Engineer: The target is a putative polyketide cyclase from Streptomyces, possibly a single domain of it, and the binder is a nanobody.

Target sequence: MYQNLIVARMDPAEADSVAKIFAESDASDLPHRIGVSRRTLWRFHDLYFHLVEGEEDITPNLYRARSHPLYEDIHVKLARHIRPYDPAWSEPKDAMASPFYTWENRR

Starting design: QVQLVESGGALVQPGGSLRLSCAASGFTSGGYVMRWYRQAPGKEREWVAGMSGAFGAKSYEDSVKGRFTISRDDARNTVYLQMNSLKPEDTAVYYCNVYTDGNYWGQGTQVTVSS

Backbone model:
């Protein structure tokens, strides 16, 4: 299972609005097009964390999906609630955290 | 085992209505999503509508908005697709899809819209 962690800013009072936006999008074909198996959203003060899990790294499919109407729809809706962590943000990778330690209990 | 059974497909005239059903069994409930797809002869399967357990969220492909309505009966684990103002372009095999710990499909039900 591959993981991508997206970090941004959000007023914590807007979490329910963001969750509803994702629930609508997750009912569409978009998660299948990107290859998303699981999505988890966290808030902490004015920070927003978005964990995406898939069978493969979702990044190539995410970039291909950027021109699809389903992607544009959720992107526009989220822009009202979620702000880049770094003002220099210009593309999805700019919001992705880099893993620097992984441990797994081998069974 | 997850099992999906579609029903309700028929031959109807343009402008007519149909209600499709998808009965699901064999999985634990929760935030699973049920979707409708369709496939016309010689075409790729395309997404039509979906409904999530979370917030009662619904989503529709643009060409069916205002004509199709998805709903669910939680007690029966069944999702419905009410199709109104049917057009010849809606002719296809309609499939139910559930995504949980895997990606599951029904066998499909034929909808034919013709004079």
């Amino acid at each position: 299972m591959y993981q991508n962690l997206i970090v941004a800013r959000m007023d914590p009072a807007e979490a329910d609005s963001v969750a509803k936006i994702f629930a609508e999008s997750d009912a569409s074909d978009l998660p299948h097009r990107i290859g998303v198996s699981r999505r988890t959203l966290w808030r902490f003060h004015d920070l927003y964390f978005h964990l995406v899990e898939g069978e493969e790294d979702i990044t190539p499919n995410l970039y291909r999906a950027r021109s699809h109407p389903l992607y544009e729809d959720i992107h526009v809706k989220l822009a009202r609630h979620i702000r880049p962590y770094d003002p220099a943000w210009s593309e999805p990778k700019d919001a992705m955290a880099s893993p620097f330690y992984t441990w797994e209990n081998r069974r | 085992q997850v099992q999906l059974v579609e029903s309700g497909g028929a031959l109807v005239q343009p402008g007519g209505s149909l209600r499709l059903s998808c009965a699901a069994s064999g999985f634990t409930s929760g935030g699973y999503v049920m979707r409708w797809y369709r496939q016309a002869p010689g075409k790729e399967r395309e997404w039509v509508a979906g409904m999530s357990g979370a917030f009662g969220a619904k989503s529709y492909e643009d060409s069916v908005k205002g004509r199709f309505t998805i709903s669910r009966d939680d007690a029966r684990n069944t999702v419905y697709l009410q199709m109104n103002s049917l057009k010849p372009e809606d002719t296809a095999v309609y499939y139910c899809n559930v995504y949980t710990d895997g990606n599951y499909w029904g066998q499909g039900t034929q909808v034919t819209v013709s004079s």

How does the starting design sit?

Analyst: It lies against a mostly helical surface. Counting sequentially along each chain, the binder's Phe55 and Ala57 in CDR2 meet the target's Ala23, and Phe55 also reaches Ala19 and Lys20. Binder Val33 and Ser59 flank target Ala27. Arg35 in CDR1 hydrogen-bonds to the target's His32 and the backbone of Asp26 and Ser28. In the framework, Tyr37 bonds to target Asp29, while Trp47 covers Ser28, Asp29 and Leu70. Tyr99 in CDR3 bonds to target Ser37. All structures and outcomes here are computed, and none is measured.

Engineer: What happens on changing the binder's glycine 50 to phenylalanine, in CDR2?

Analyst: A large loss is predicted. Gly50 only grazes target Ala27, and with the ring added, the nanobody has no reliable placement. There is probably too little room for it.

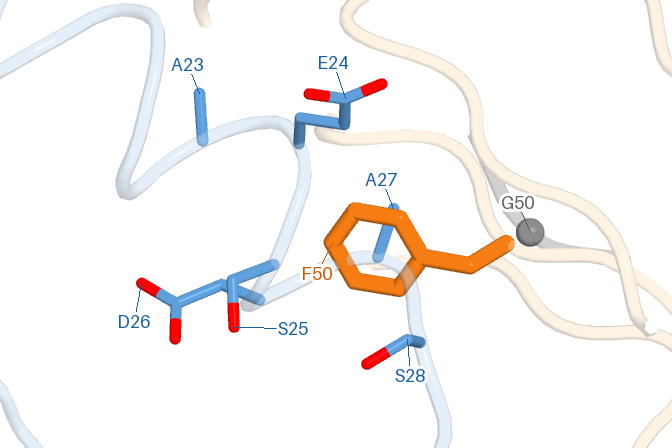
Glycine 50 to phenylalanine, overlaid on the earlier pose near target Ala27, with the old residue gray, the new one orange and the target's residues blue. Each close-up shows one of several predicted models, with close polar atoms joined by dashes; the description keeps to bonds found in a majority of the models.

Engineer: And glycine 50 to arginine?

Analyst: That is expected to hurt badly, again leaving the binding arrangement uncertain. Arginine is flexible and the target has acidic residues nearby, but its bulk seems to matter more.

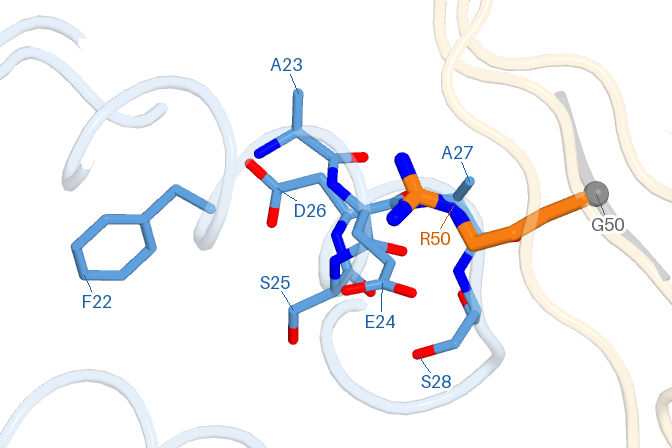
Glycine 50 to arginine, overlaid on the earlier pose beside target Asp26, Ala27 and Ser28.

Engineer: What about phenylalanine 55 to tyrosine?

Analyst: It is predicted to be beneficial and becomes the working design. The ring stays against target Ala19 and Lys20, though contact with Ala23 fades. The hydroxyl may suit the polar surroundings near Asp16, but the contacts here do not establish the reason.

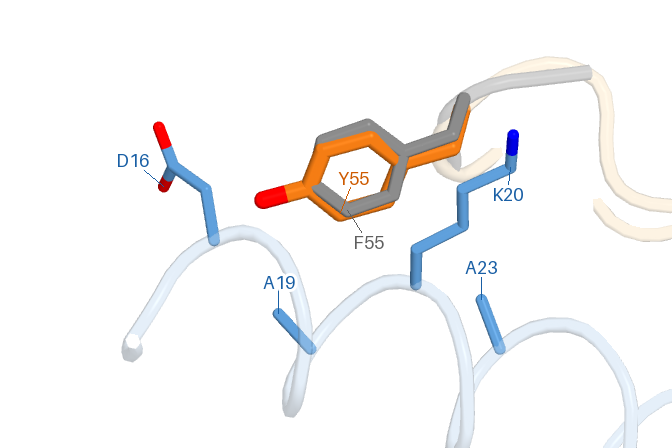
Phenylalanine 55 to tyrosine, with target Asp16, Ala19, Lys20 and Ala23.

Engineer: With Tyr55 in place, how does alanine 57 to phenylalanine fare?

Analyst: The prediction is a large loss. Ala57 rests against target Ala23 and Glu24, whereas the phenylalanine version finds no dependable pose. A methyl group apparently fits where a ring cannot.

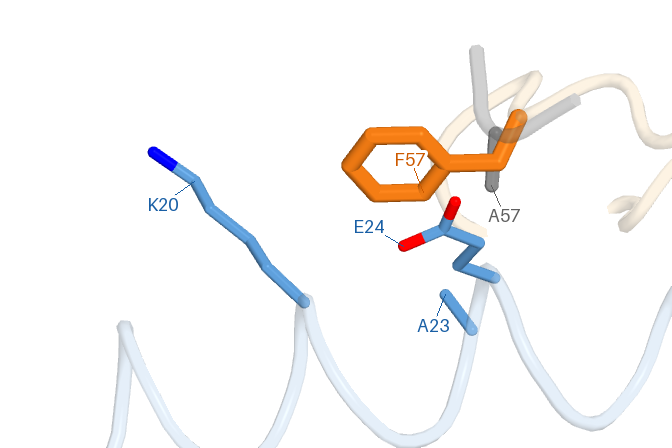
Alanine 57 to phenylalanine, with target Lys20, Ala23 and Glu24.

Engineer: And alanine 57 to serine?

Analyst: It is expected to hurt. Serine keeps the contact with target Ala23 but loses Glu24, and its hydroxyl finds no bonding partner on the target. This spot seems to prefer something both small and nonpolar.

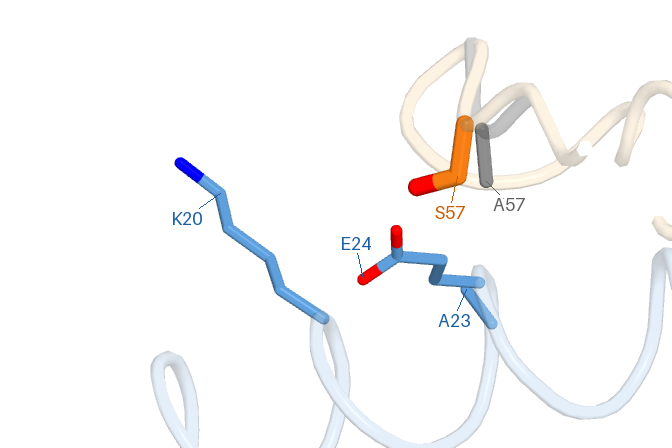
Alanine 57 to serine, with target Lys20, Ala23 and Glu24.

Engineer: In CDR3, what does asparagine 97 to phenylalanine do?

Analyst: It is predicted to be deleterious. Asn97 brushes target His32, while the ring makes no lasting contact. Binder Arg35 gains contact with target Ser28 but lies less closely against His32, and binder Val33 slips off Ala27. The ring may be disturbing its neighbours.

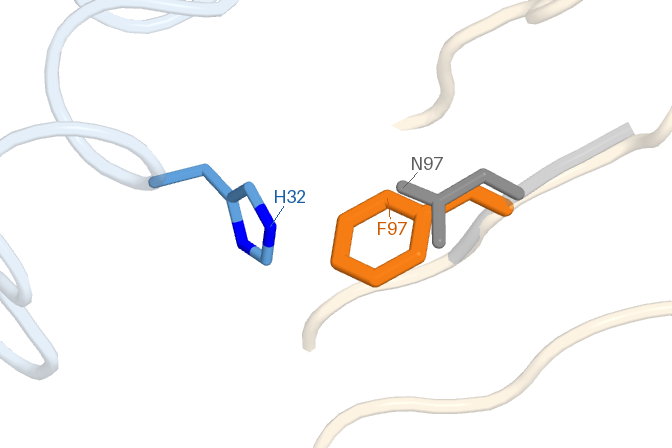
Asparagine 97 to phenylalanine, with target His32.

Engineer: Suppose we combine glycine 50 to glutamate, serine 52 to glutamine and serine 59 to asparagine.

Analyst: Together they give a large predicted loss, with no trustworthy pose. All three original residues are small and lie by target Ala27, and each replacement is larger. Crowding is plausible, although no single change can be blamed.

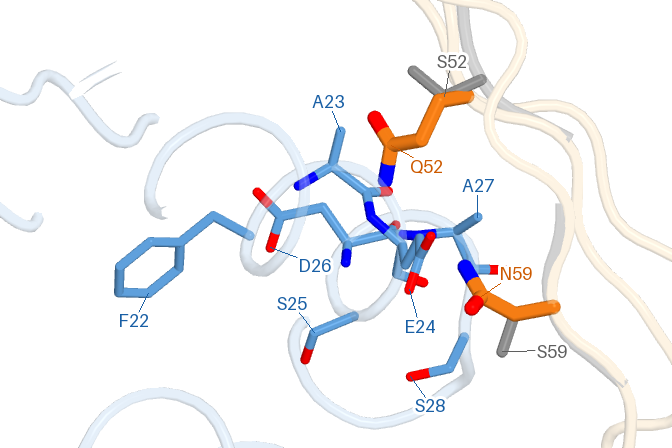
Serine 59 to asparagine and serine 52 to glutamine, overlaid on the earlier pose along target Phe22 through Ser28.

Engineer: How about arginine 35 to alanine, lysine 58 to histidine and serine 59 to lysine?

Analyst: That design is expected to be much worse. Binder Lys59 forms a salt bridge with target Asp73, and His58 makes only a glancing contact, as Lys58 does. Ala35, however, loses the arginine's bonds to His32 and the backbone of Asp26 and Ser28. That is the likeliest cost, though the changes are not separated.

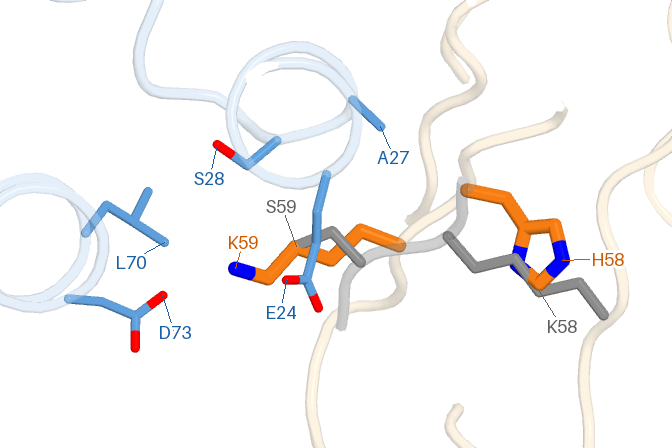
Serine 59 to lysine and lysine 58 to histidine, with target Glu24, Ala27, Ser28, Leu70 and Asp73.

Engineer: What does tyrosine 55 to isoleucine give?

Analyst: A large predicted loss. The tyrosine lies across target Ala19 and Lys20, but with isoleucine the complex is no longer well defined. A branched chain probably cannot replace a flat ring against this helix.

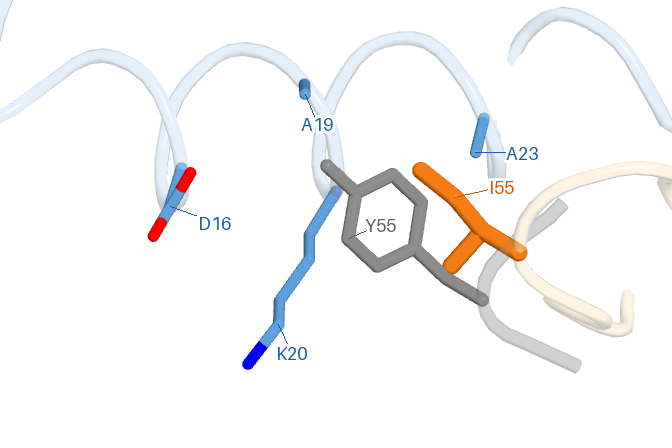
Tyrosine 55 to isoleucine, with target Asp16, Ala19, Lys20 and Ala23.

Engineer: And serine 59 to tyrosine?

Analyst: It is predicted to be strongly deleterious. Ser59 sits against target Ala27 and Ser28, and the tyrosine design settles into no convincing pose. The stiff ring may hold the two surfaces apart.

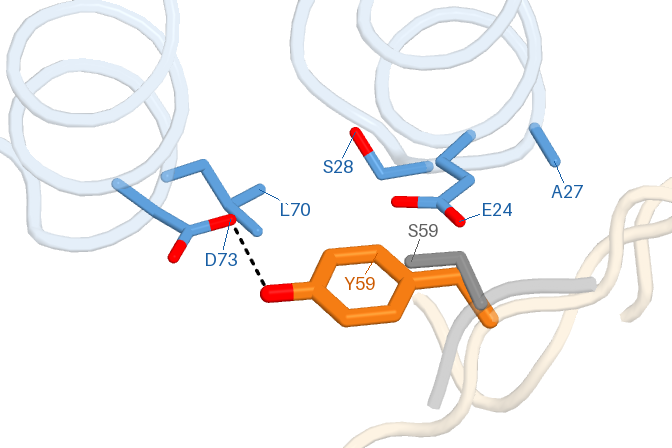
Serine 59 to tyrosine, with target Glu24, Ala27, Ser28, Leu70 and Asp73.

Engineer: What about tyrosine 99 to glutamine?

Analyst: It is predicted to be neutral, so the working design stands. Tyrosine's contacts with target His32 and Ser37 give way to a hydrogen bond with the backbone of Val36, and binder Asn103 picks up a bond to His32. The exchange appears roughly even.

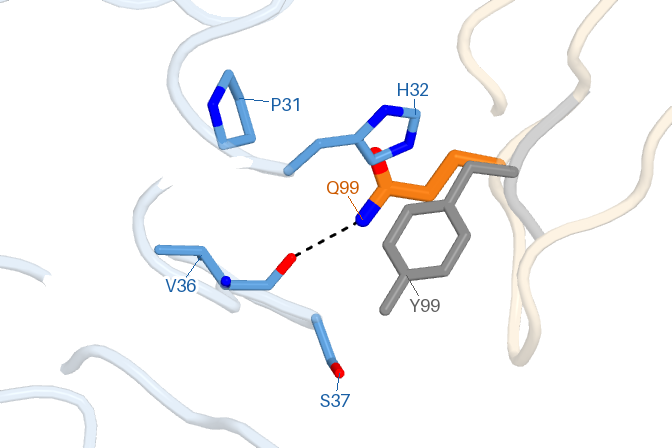
Tyrosine 99 to glutamine, with target Pro31, His32, Val36 and Ser37.

Engineer: How does serine 52 to asparagine do?

Analyst: It is expected to help, and it joins Tyr55 in the working design. Ser52 only skims target Ala23 and Ala27, whereas asparagine rests on Ala23 and hydrogen-bonds to its backbone. The amide's extra reach seems to outweigh binder Val33 losing contact with Ala27.

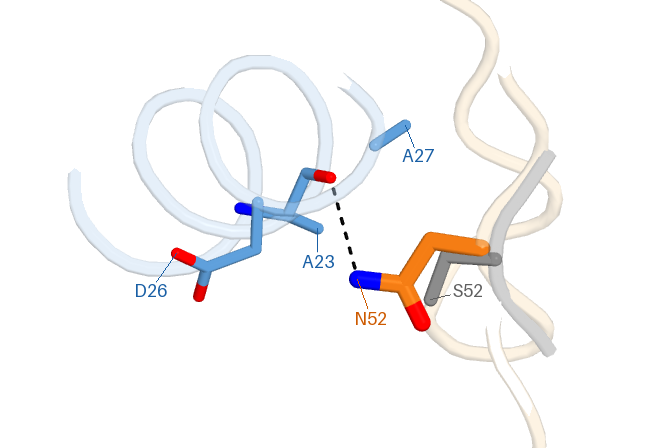
Serine 52 to asparagine, with target Ala23, Asp26 and Ala27.

Engineer: And tyrosine 55 to tryptophan?

Analyst: A loss is predicted. In the current model, Tyr55 touches target Ala19, Lys20 and Ala23 and hydrogen-bonds to Asp16. Tryptophan touches all of these but lacks that bond. A role for the hydroxyl would also explain tyrosine's advantage over phenylalanine.

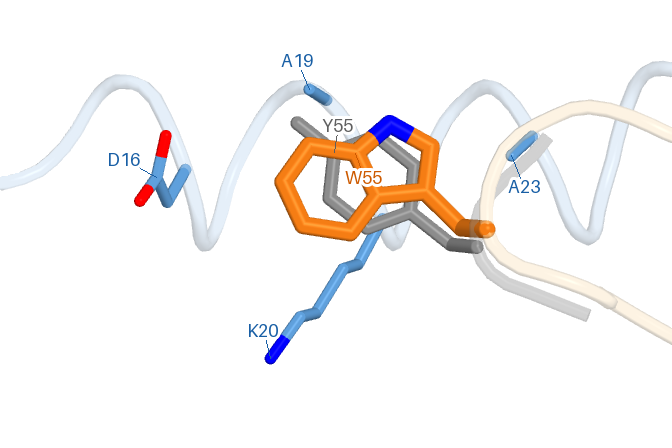
Tyrosine 55 to tryptophan, with target Asp16, Ala19, Lys20 and Ala23.

Engineer: What comes of asparagine 103 to phenylalanine, in CDR3?

Analyst: No real difference is expected, and it is not kept. The ring leans on target His32, which asparagine hardly reaches, and binder Val33 regains Ala27. Why the added contact brings no gain is unclear.

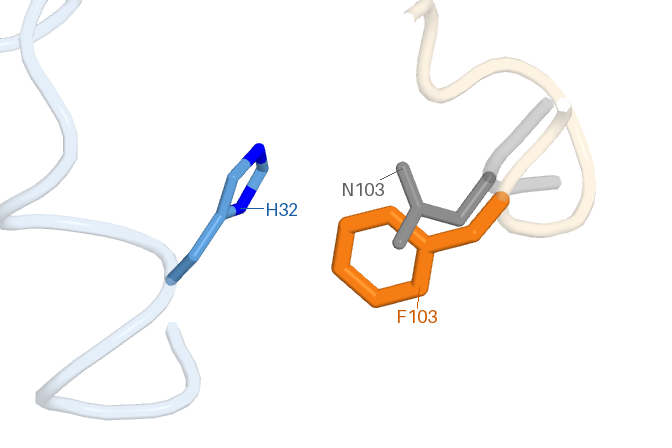
Asparagine 103 to phenylalanine, with target His32.

Engineer: Take methionine 34 to alanine, tyrosine 99 to aspartate and asparagine 103 to serine together.

Analyst: That is a predicted gain, and all three enter the working design. Tyr99 by now only brushes target His32 and Ser37, while Asp99 sits against His32 and hydrogen-bonds to it. A carboxylate is a natural partner for histidine, but the credit cannot be assigned to it alone. Position 34 makes no steady target contact either way, position 103 stays marginal, and binder Ser59 loses touch with Ser28.

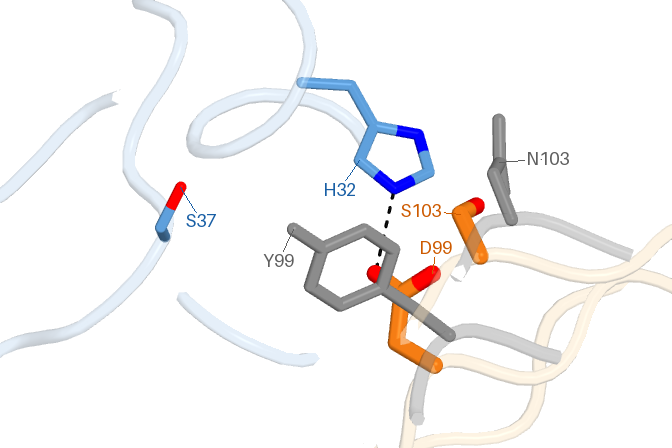
Tyrosine 99 to aspartate and asparagine 103 to serine, with target His32 and Ser37.

Engineer: What about valine 33 to tryptophan, arginine 35 to leucine and asparagine 97 to glutamine?

Analyst: The set is expected to hurt severely. Trp33 reaches target His32, but Gln97 holds no contact, and Leu35 cannot make the arginine's hydrogen bonds. Both designs lacking Arg35 do poorly, which suggests it is an anchor, although each carries other changes.

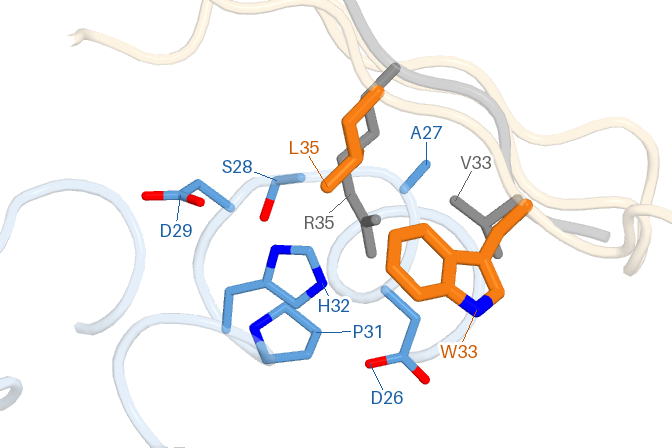
Arginine 35 to leucine and valine 33 to tryptophan, with target Asp26 through Asp29, Pro31 and His32.

Engineer: And asparagine 52 to phenylalanine, tyrosine 55 to phenylalanine and aspartate 99 to arginine?

Analyst: A large loss is predicted. Phe52 touches target Ala23 without the backbone bond, and Phe55 still covers Ala19 and Lys20. Arg99 leaves His32 and just reaches Ser37, while binder Arg35 and Tyr37 also lose their bonds to His32. A second positive charge near Arg35 may upset that network, but the other changes could share the blame.

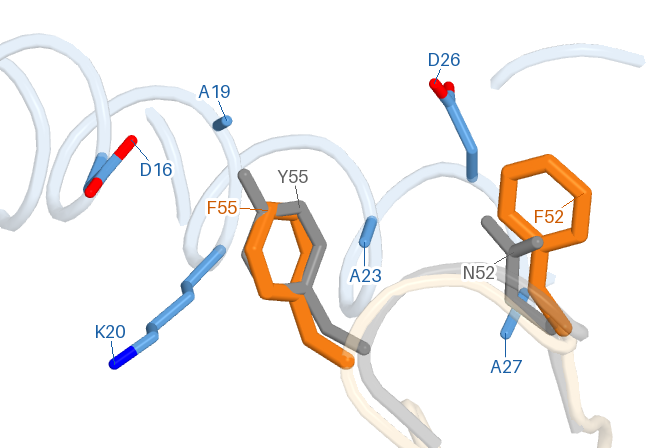
Tyrosine 55 to phenylalanine and asparagine 52 to phenylalanine, with target Asp16, Ala19, Lys20, Ala23, Asp26 and Ala27.

Engineer: How does glycine 50 to arginine behave in the present working design?

Analyst: It is again predicted to be strongly deleterious. Glycine's light touch on target Ala27 gives way to an unresolved pose, so the changes elsewhere do not seem to make room.

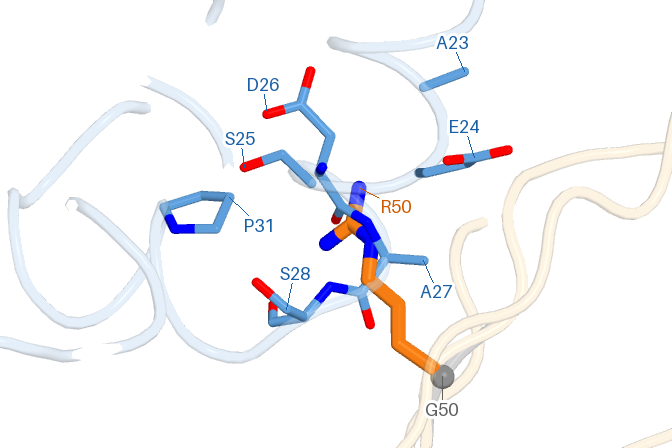
Glycine 50 to arginine, overlaid on the earlier pose near target Ala27, Ser28 and Pro31.

Engineer: And asparagine 97 to tyrosine?

Analyst: It is expected to hurt. Tyr97 lies against target His32 and hydrogen-bonds to it, but binder Asp99 loses its hold on that residue. Arg35 also lies less closely against His32, despite new contacts with target Ala27 and Ser28. As with phenylalanine, a ring here seems to disturb better-placed neighbours.

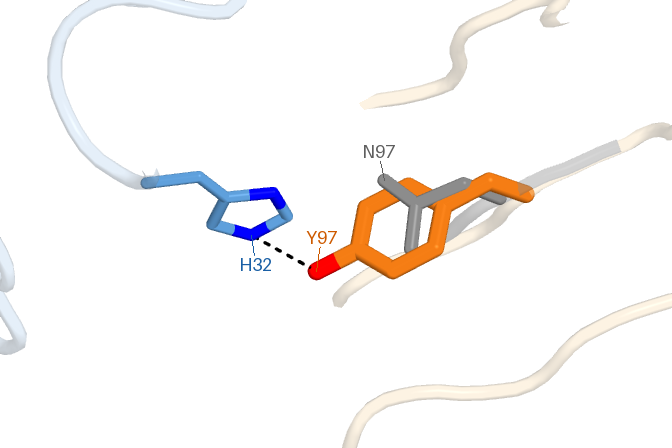
Asparagine 97 to tyrosine, with target His32.

Engineer: Which design comes out best overall?

Analyst: The one carrying Ala34, Asn52, Tyr55, Asp99 and Ser103. It shows a large predicted gain over the start, and its interface is modelled with confidence.

Final design: QVQLVESGGALVQPGGSLRLSCAASGFTSGGYVARWYRQAPGKEREWVAGMNGAYGAKSYEDSVKGRFTISRDDARNTVYLQMNSLKPEDTAVYYCNVDTDGSYWGQGTQVTVSS

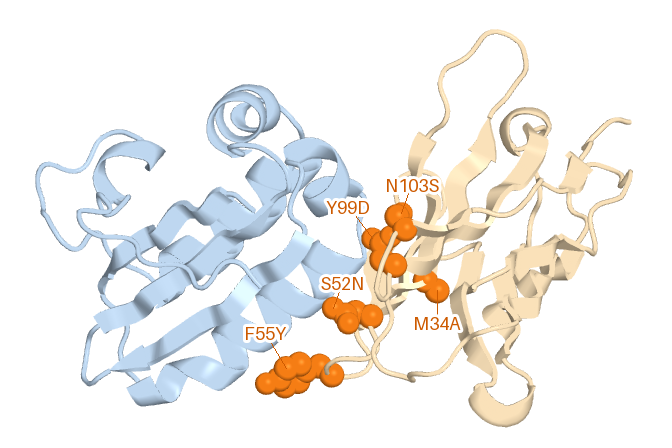
The final complex, with the target pale blue, the binder pale orange and the side chains that differ from the start as orange spheres.

Engineer: So what does this target want from a binder?

Analyst: The predictions favor a polar network around target His32, supplied by the binder's Arg35, Tyr37 and Asp99, with Arg35 also bonding to the backbone of Asp26 and Ser28. The framework's Tyr37 and Trp47, never varied here, hold target Asp29, and Trp47 extends to Ser28 and Leu70. Along the target's helix, the predictions favor tyrosine at binder position 55 against Ala19 and Lys20, asparagine at 52 for the backbone of Ala23, and small residues where the surfaces come close: Gly50, Ala57 and Ser59.

They disfavor bulk at those three tight positions, serine at 57, isoleucine or tryptophan at 55, and aromatic rings at 97. Replacing Arg35 also looks risky. A new contact seems worth little if it displaces the hydrogen bonds already in place.